# Side-chain changes in a nanobody designed against ribosomal protein bL25

The target is large ribosomal subunit protein bL25.

Target sequence: MKFEAVVRTDLGKGASRRLRHANQFPAIVYGGEEVPVAIVLDHDSVINQMDKPAFYEVITLVIDGKEVQVKPQDIQRHPYKPKVNHMDFKRV

Starting nanobody, numbered sequentially along the chain: QWQLVESGGGLVQAGGSLRLSCTASGFDVDEQFMGWYRQTAGNEREWVAWILEGGVTDYADSVKGRFTISRDNAKNTVYLQMNSLKPEDTAVYYCAAPVQRSQPAESKLYWGQGTPVTVSS

Computed backbone of the complex, before any changes:
């Protein structure tokens, strides 16, 4: 299971809100000795896979053309809409 | 411009505690991940801890269980509580934050000037 991701250039609450309005959401990749990487994911591409058991196992993010193996750790959902607001991924 | 100012370092006996502070200006500490690194003379900077935007923390194995990273959004400050200090914790401690930039291809950290910590036996 693979998802394309782009490194974020704008950080903060305003930038995150603009991503969500553009059918995207912010996420972070952390773990190990490497610096955390703030990324952008396509909302519909991800949410369509979140009902599958494989999504909650080791998945692959393609970040600016480089593959990173991760496991979803935390999912922040909209309180009353079926939308993902933010996701944390831990490197394996 | 962005600025990080570390403070709270000093001389402490082994087994003691210190709390380091990192006050940010130019950005909010709760809108991005923040971290601590440390450096001994002649060596590369070593990662110590991260606190993520949502409050999740992660630590290097060498400090896990002894150090705690936290933040106070009202003071725009990140803390490193260092307990059960050992002589090998002697280093200059640096606060770190991601550089906001126009180009996604670069991964850079912004650093403070550092605060020295000496742990005597």
């Amino acid at each position: 299971m693979k998802f394309e991701a782009v490194v974020r250039t704008d950080l903060g609450k305003g930038a995150s809100r603009r991503l969500r309005h553009a059918n995207q959401f912010p996420a972070i990749v952390y773990g190990g000795e490497e610096v955390p990487v703030a990324i952008v994911l396509d909302h519909d591409s991800v949410i369509n896979q979140m009902d599958k058991p494989a999504f909650y196992e080791v998945i692959t993010l393609v970040i600016d053309g480089k593959e990173v193996q991760v496991k979803p750790q935390d999912i922040q959902r909209h309180p009353y809409k079926p939308k993902v607001n933010h996701m944390d991924f831990k490197r394996v | 411009q962005w600025q990080l100012v570390e403070s709270g370092g000093g001389l402490v006996q082994a087994g003691g505690s210190l709390r380091l502070s990192c006050t940010a200006s130019g950005f909010d500490v709760d809108e991005q991940f923040m971290g601590w690194y440390r450096q001994t003379a002649g060596n590369e900077r070593e990662w110590v801890a991260w606190i993520l935007e949502g409050g999740v923390t992660d630590y290097a194995d060498s400090v896990k269980g002894r150090f705690t990273i936290s933040r106070d959004n009202a003071k725009n400050t990140v803390y490193l509580q260092m307990n059960s200090l050992k002589p090998e914790d002697t280093a200059v401690y640096y606060c770190a934050a991601p550089v906001q930039r126009s180009q996604p291809a670069e991964s850079k950290l912004y650093w403070g000037q550092g605060t020295p910590v000496t742990v005597s036996s």

All structures and binding outcomes here are computed, not measured.

## Round 1: Trp50Phe and Pro104Leu

In the starting nanobody, the first parent, Trp50 in CDR2 rests on target Val35 and Pro36, and Pro104 in CDR3 lies against target Val7 and Thr9. The variant carrying Trp50Phe and Pro104Leu shows a large loss of predicted binding and is dropped. It has no reliably modelled complex. The smaller ring may cover the target's nonpolar patch less well, but either change could be responsible.

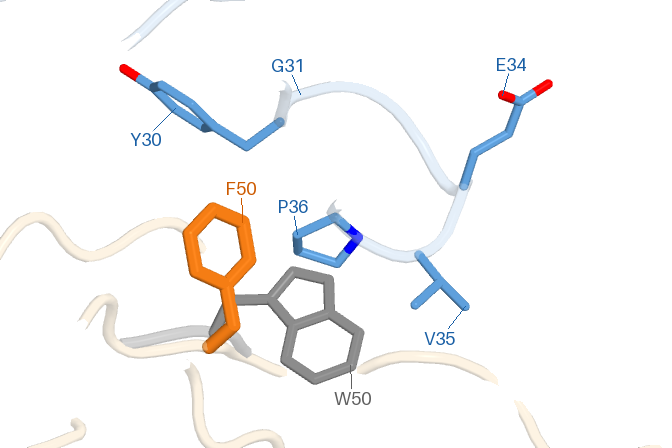
Trp50Phe laid onto the parent's pose near target Val35 and Pro36, with the old side chain gray, the new one orange and target residues blue. Dashes in these pictures mark polar contacts in a single prediction; a bond that most other predictions lack is treated as absent in the text.

## Round 2: Val56Asp and Asp58Gln

Both changes fall in CDR2, where Val56 grazes target Tyr30 and Asp88, and Asp58 sits against the same tyrosine. With the pair introduced, predicted affinity falls sharply, and the parent stays. The variant cannot be placed with confidence. A new carboxylate near target Asp88 may be repelled, and removing the one at binder position 58 may also be costly.

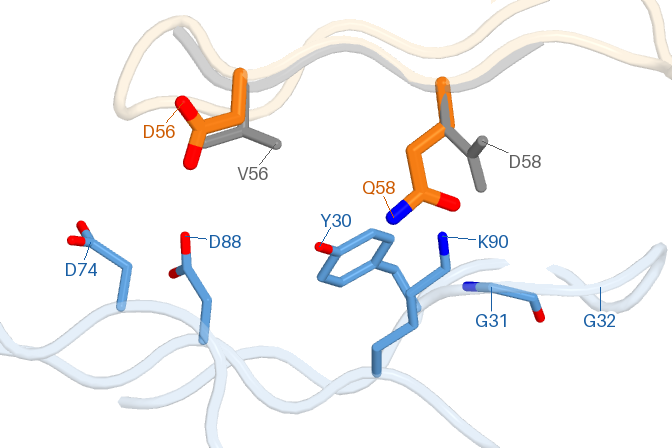
Val56Asp and Asp58Gln laid onto the parent's pose, with target Tyr30, Asp88 and Lys90.

## Round 3: Glu31Arg

Glu31 in CDR1 contacts target Gly12 and Lys13. What Glu31Arg does to predicted binding is weaken it, so the change is not kept. The new contacts are uncertain, but turning a negative side chain positive beside a lysine plausibly replaces attraction with repulsion.

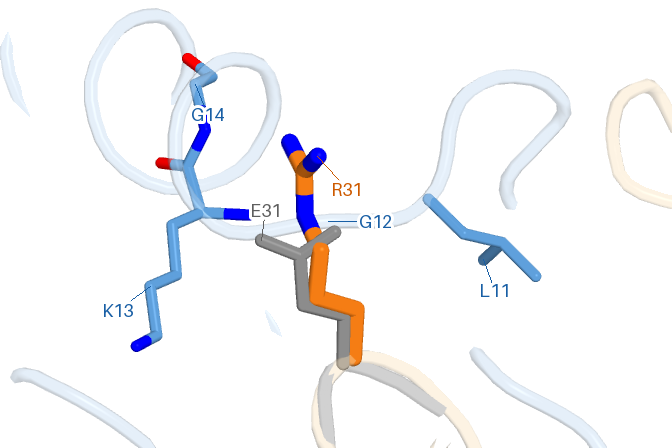
Glu31Arg overlaid on the parent's pose beside target Gly12 and Lys13.

## Round 4: Ser107Asn

Ser107 in CDR3 only brushes target Val35. The prediction classes Ser107Asn as roughly affinity-neutral, and the parent is retained. Asn107 meets that valine more fully, while binder Pro104 loses its packing against target Val7, so the two effects may cancel.

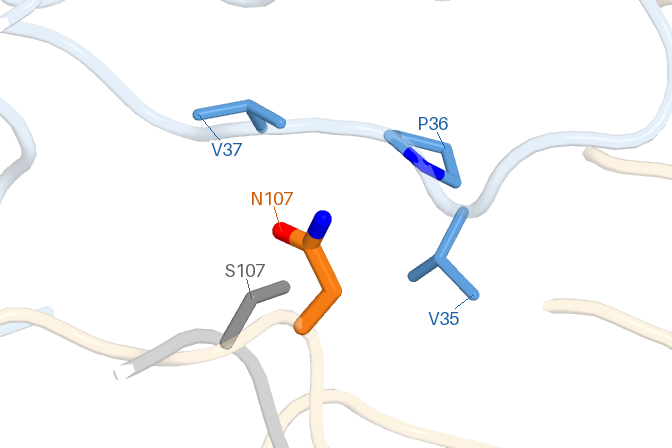
Ser107Asn with target Val35, Pro36 and Val37.

## Round 5: Asp58Phe and Ser102Lys

Asp58 in CDR2 lies against target Tyr30, and Ser102 in CDR3 makes marginal contact with target Thr9. Together, Asp58Phe and Ser102Lys severely compromise predicted affinity and are discarded. No dependable pose emerges. An aromatic ring might seem a natural partner for tyrosine, but losing the aspartate could outweigh that, and the lysine's part is unresolved.

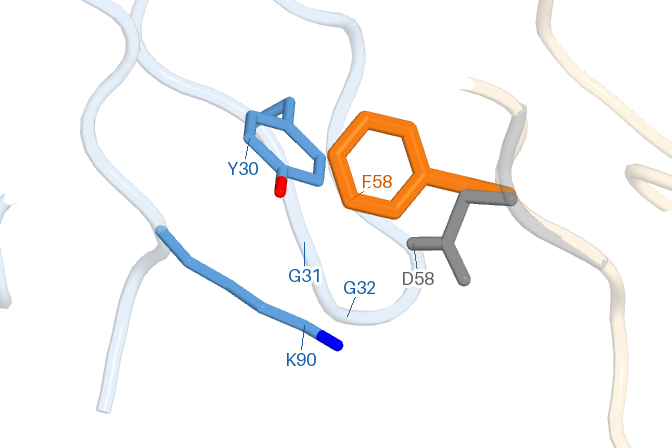
Asp58Phe laid onto the parent's pose near target Tyr30 and Lys90.

## Round 6: Phe33Tyr

Phe33 in CDR1 nestles against target Ile28, Val35 and Pro36. If Phe33Tyr goes ahead, the parent is expected to be by far the better binder, so phenylalanine stays. The variant's placement is uncertain. The only addition is a hydroxyl, which probably either crowds this nonpolar patch or is buried without a hydrogen-bond partner.

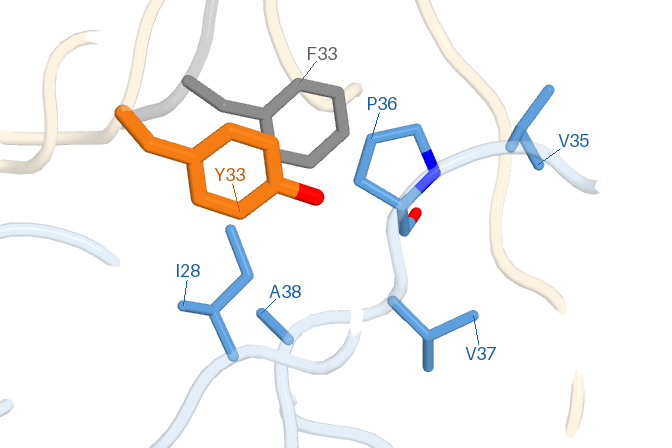
Phe33Tyr with target Ile28, Val35, Pro36 and Ala38.

## Round 7: Asp58Ser

Asp58Ser shortens and neutralizes the CDR2 side chain that leans on target Tyr30. The result for modelled binding is a large loss relative to the parent, which is retained. No trustworthy contacts are available, but this change isolates position 58. All three variants lacking the aspartate fare badly, suggesting that its charge matters, perhaps through nearby target Lys90.

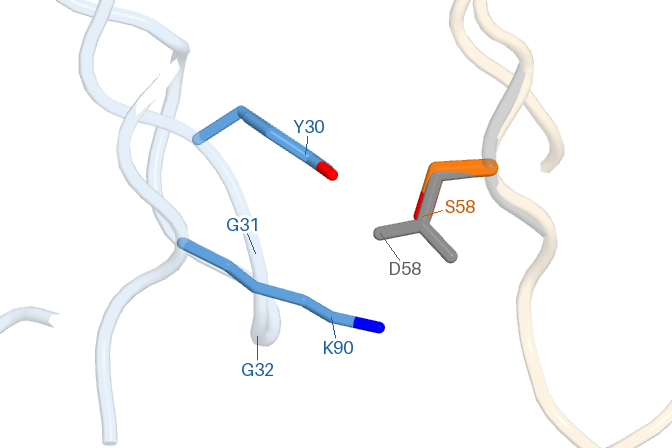
Asp58Ser overlaid on the parent's pose, with target Tyr30 and Lys90.

## Round 8: Gln100Arg

Gln100 in CDR3 hydrogen-bonds to the backbone of target Leu11. With Gln100Arg introduced, predicted affinity holds about steady, and the change is not adopted. Arginine preserves the bond and adds packing against that leucine. Binder Glu53 gains packing with target His86, while binder Pro104 loses it with target Val7. Either long hydrogen-bond donor appears to serve.

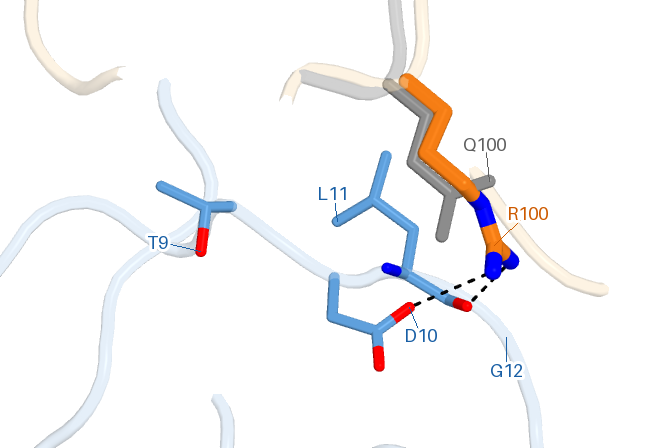
Gln100Arg with target Thr9, Asp10 and Leu11.

## Round 9: Arg101Lys and Ser107Gly

In CDR3, Arg101 lightly touches target Thr9, and Ser107 skims target Val35. The effect of Arg101Lys with Ser107Gly is to strengthen predicted binding, and this variant becomes the parent. Lys101 keeps the faint contact, Gly107 has no stable one, and binder Glu53 gains packing against target His86. These contacts do not readily explain the gain, and neither change can be credited alone.

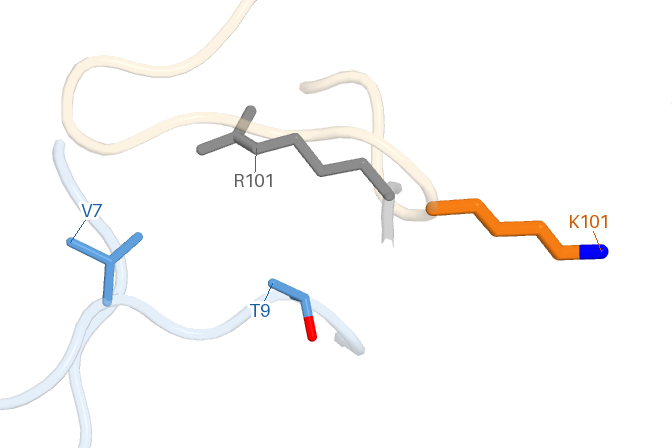
Arg101Lys with target Val7 and Thr9.

## Round 10: Trp50Ile and Ala105Leu

Trp50 in CDR2 covers target Val35 and Pro36, whereas Ala105 in CDR3 has no lasting target contact. The combination of Trp50Ile and Ala105Leu is computed to be strongly affinity-reducing and is set aside. Its binding mode is unresolved. As in round 1, a smaller side chain at position 50 accompanies a large loss, which suggests a need for the broad indole ring, although neither round isolates it.

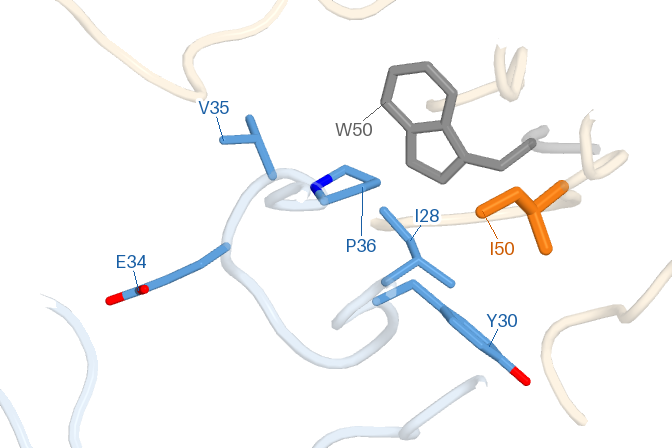
Trp50Ile with target Tyr30, Val35 and Pro36.

## Round 11: Asp28Ser and Pro104Met

In the current parent, Asp28 in CDR1 just reaches target Lys13, and Pro104 in CDR3 only grazes target Val7. Asp28Ser and Pro104Met together greatly reduce predicted affinity, leaving the parent in place. No reliable complex is obtained, and such faint contacts hardly account for the size of the loss. Weaker charge attraction or an altered loop shape may contribute.

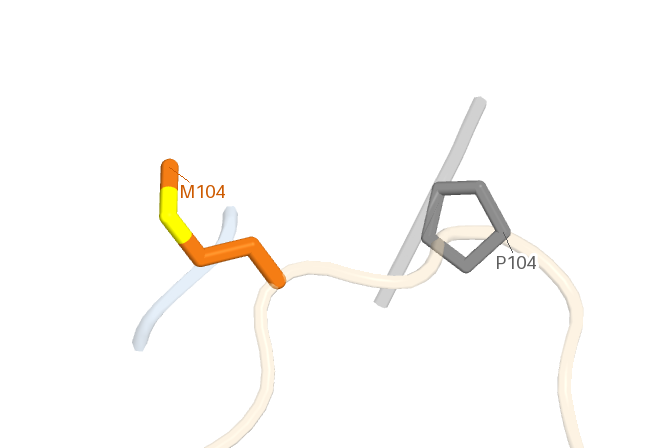
Pro104Met laid onto the parent's pose, with no target residue close enough to draw.

## Round 12: Pro104Asn and Glu106Tyr

Pro104 and Glu106 in CDR3 make glancing contact with target Val7 and Val37, respectively. If Pro104Asn and Glu106Tyr go ahead, the parent is expected to be roughly matched as a binder, and the pair is not carried forward. Asn104 has no steady contact, while Tyr106 lies against both valines. Proline thus seems dispensable in this setting, though the tyrosine may be offsetting its loss.

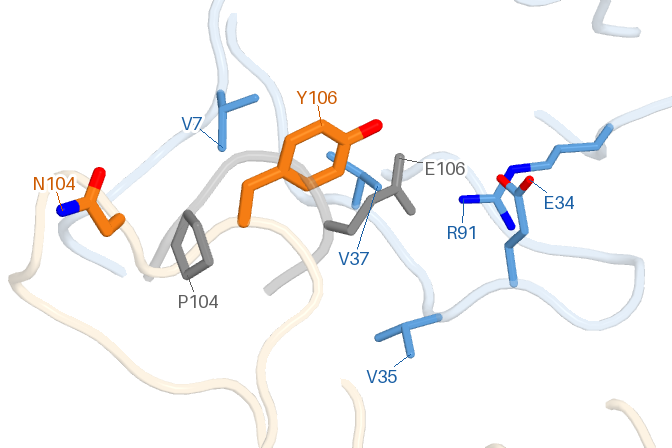
Pro104Asn and Glu106Tyr with target Val7, Val35 and Val37.

## Round 13: Asp28Thr

Asp28Thr removes the CDR1 carboxylate that sits at the edge of contact with target Lys13. Predicted binding shows a loss relative to the parent, so aspartate is kept. Thr28 makes no persistent target contact. Opposite charges attract without close packing, which could explain this result and part of the loss in round 11.

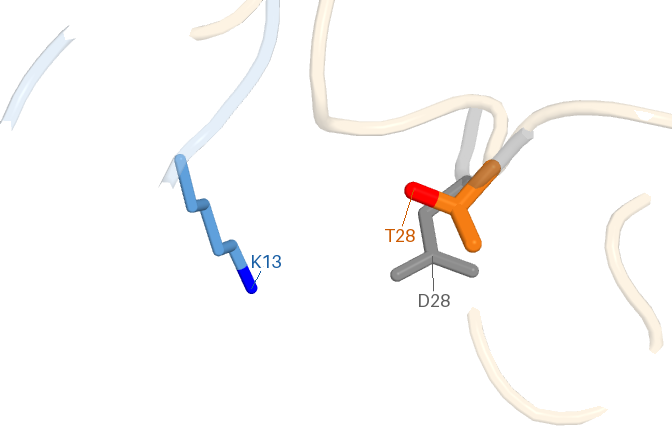
Asp28Thr with target Lys13.

## Round 14: Gly54Phe

Gly54 in CDR2 has only slight contact with target Gln76. With Gly54Phe introduced, predicted affinity rises, and the variant becomes the parent. The ring settles against target Gln76 and His86. Binder Trp47 gains packing with target Gly32, binder Trp50 hydrogen-bonds to that glycine's backbone, and binder Val56 meets target Asp74.

In exchange, binder Glu53 loses its hydrogen bond and packing with target His86, and binder Gln100 loses its bond to the backbone of target Leu11. Covering surface that glycine leaves open probably helps outweigh these losses.

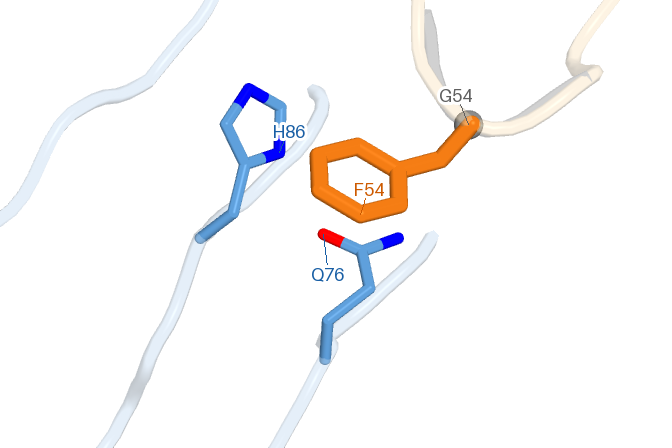
Gly54Phe with target Gln76 and His86.

## Round 15: Leu52Tyr and Gln103Leu

Leu52 in CDR2 fits against target Ile28, Tyr30 and Pro36, while Gln103 in CDR3 brushes target Thr9. What Leu52Tyr and Gln103Leu do to predicted binding is weaken it greatly, and both are dropped. The modelling finds no convincing pose. Tyrosine may be too bulky and polar for the leucine's site, although the two changes are not separated.

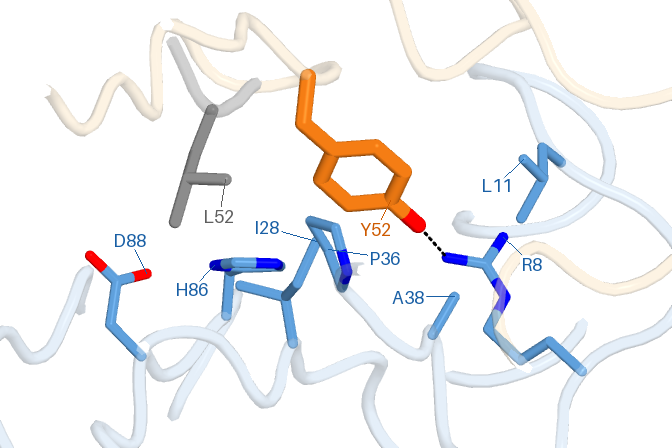
Leu52Tyr with target Ile28, Pro36, His86 and Asp88.

## Round 16: Pro98Leu and Ser102Gly

In the parent's CDR3, Pro98 lightly contacts target Leu11, and Ser102 has no stable partner. The prediction classes Pro98Leu with Ser102Gly as affinity-enhancing, and both are kept. The pose shifts, with Leu98 lying against target Val35 and Pro36 and Gly102 still lacking a steady contact. Binder Phe33 trades target Val35 for target Leu11, Val37 and Ala38, and binder Glu31 loses its packing with target Gly12 and Lys13. Fuller nonpolar packing is a likely reason, though glycine may also help the loop adjust.

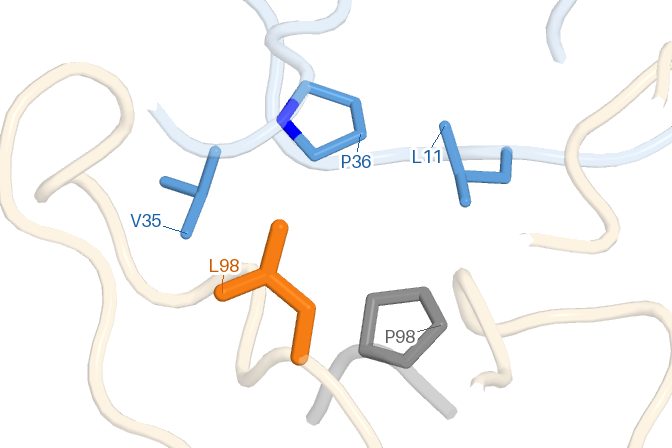
Pro98Leu with target Leu11, Val35 and Pro36.

## The resulting design

The best design overall is the round 16 variant, which carries Gly54Phe, Pro98Leu, Arg101Lys, Ser102Gly and Ser107Gly. It is predicted to bind far better than the starting nanobody, and its interface is modelled with confidence.

Final sequence: QWQLVESGGGLVQAGGSLRLSCTASGFDVDEQFMGWYRQTAGNEREWVAWILEFGVTDYADSVKGRFTISRDNAKNTVYLQMNSLKPEDTAVYYCAALVQKGQPAEGKLYWGQGTPVTVSS

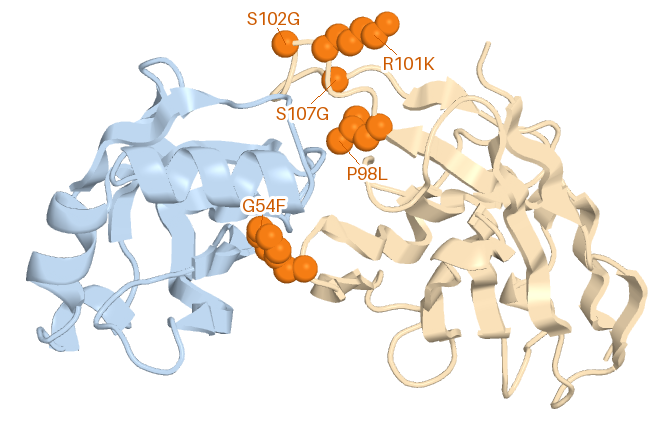
The whole final complex, with the target pale blue, the binder pale orange and the side chains that differ from the start as orange spheres.

## What the predictions favor

The predictions favor a nonpolar core laid across the target's strands and adjoining loops. Binder Phe33 and Leu52 share target Ile28 and Pro36, binder Trp50 and Leu98 cover target Val35 and Pro36, and binder Val56 meets target Ile28, Tyr30 and Asp88. Phenylalanine is preferred to glycine at binder position 54, where it ends up against target Pro26 and His86.

Around this core, they favor acidic side chains facing the target's basic ones. In the final model, binder Asp58 forms a salt bridge with target Lys90, and binder Glu53 forms one with target Arg8. Binder Asp28 and Glu31 are also preferred near target Lys13, though that evidence predates the pose shift. Binder Lys64 places a like charge near target Lys90, a possible liability that remains untested.

CDR3 offers some latitude, accepting glutamine or arginine at position 100 and serine, asparagine or glycine at 107, but extra contact there does not always improve predicted binding. The clearest changes to avoid in the binder are removing the charge of Asp58 or Asp28, reversing that of Glu31, and adding a hydroxyl to Phe33. On the weaker evidence of paired changes, the predictions also disfavor shrinking Trp50, enlarging Leu52 to tyrosine and placing an acid at position 56.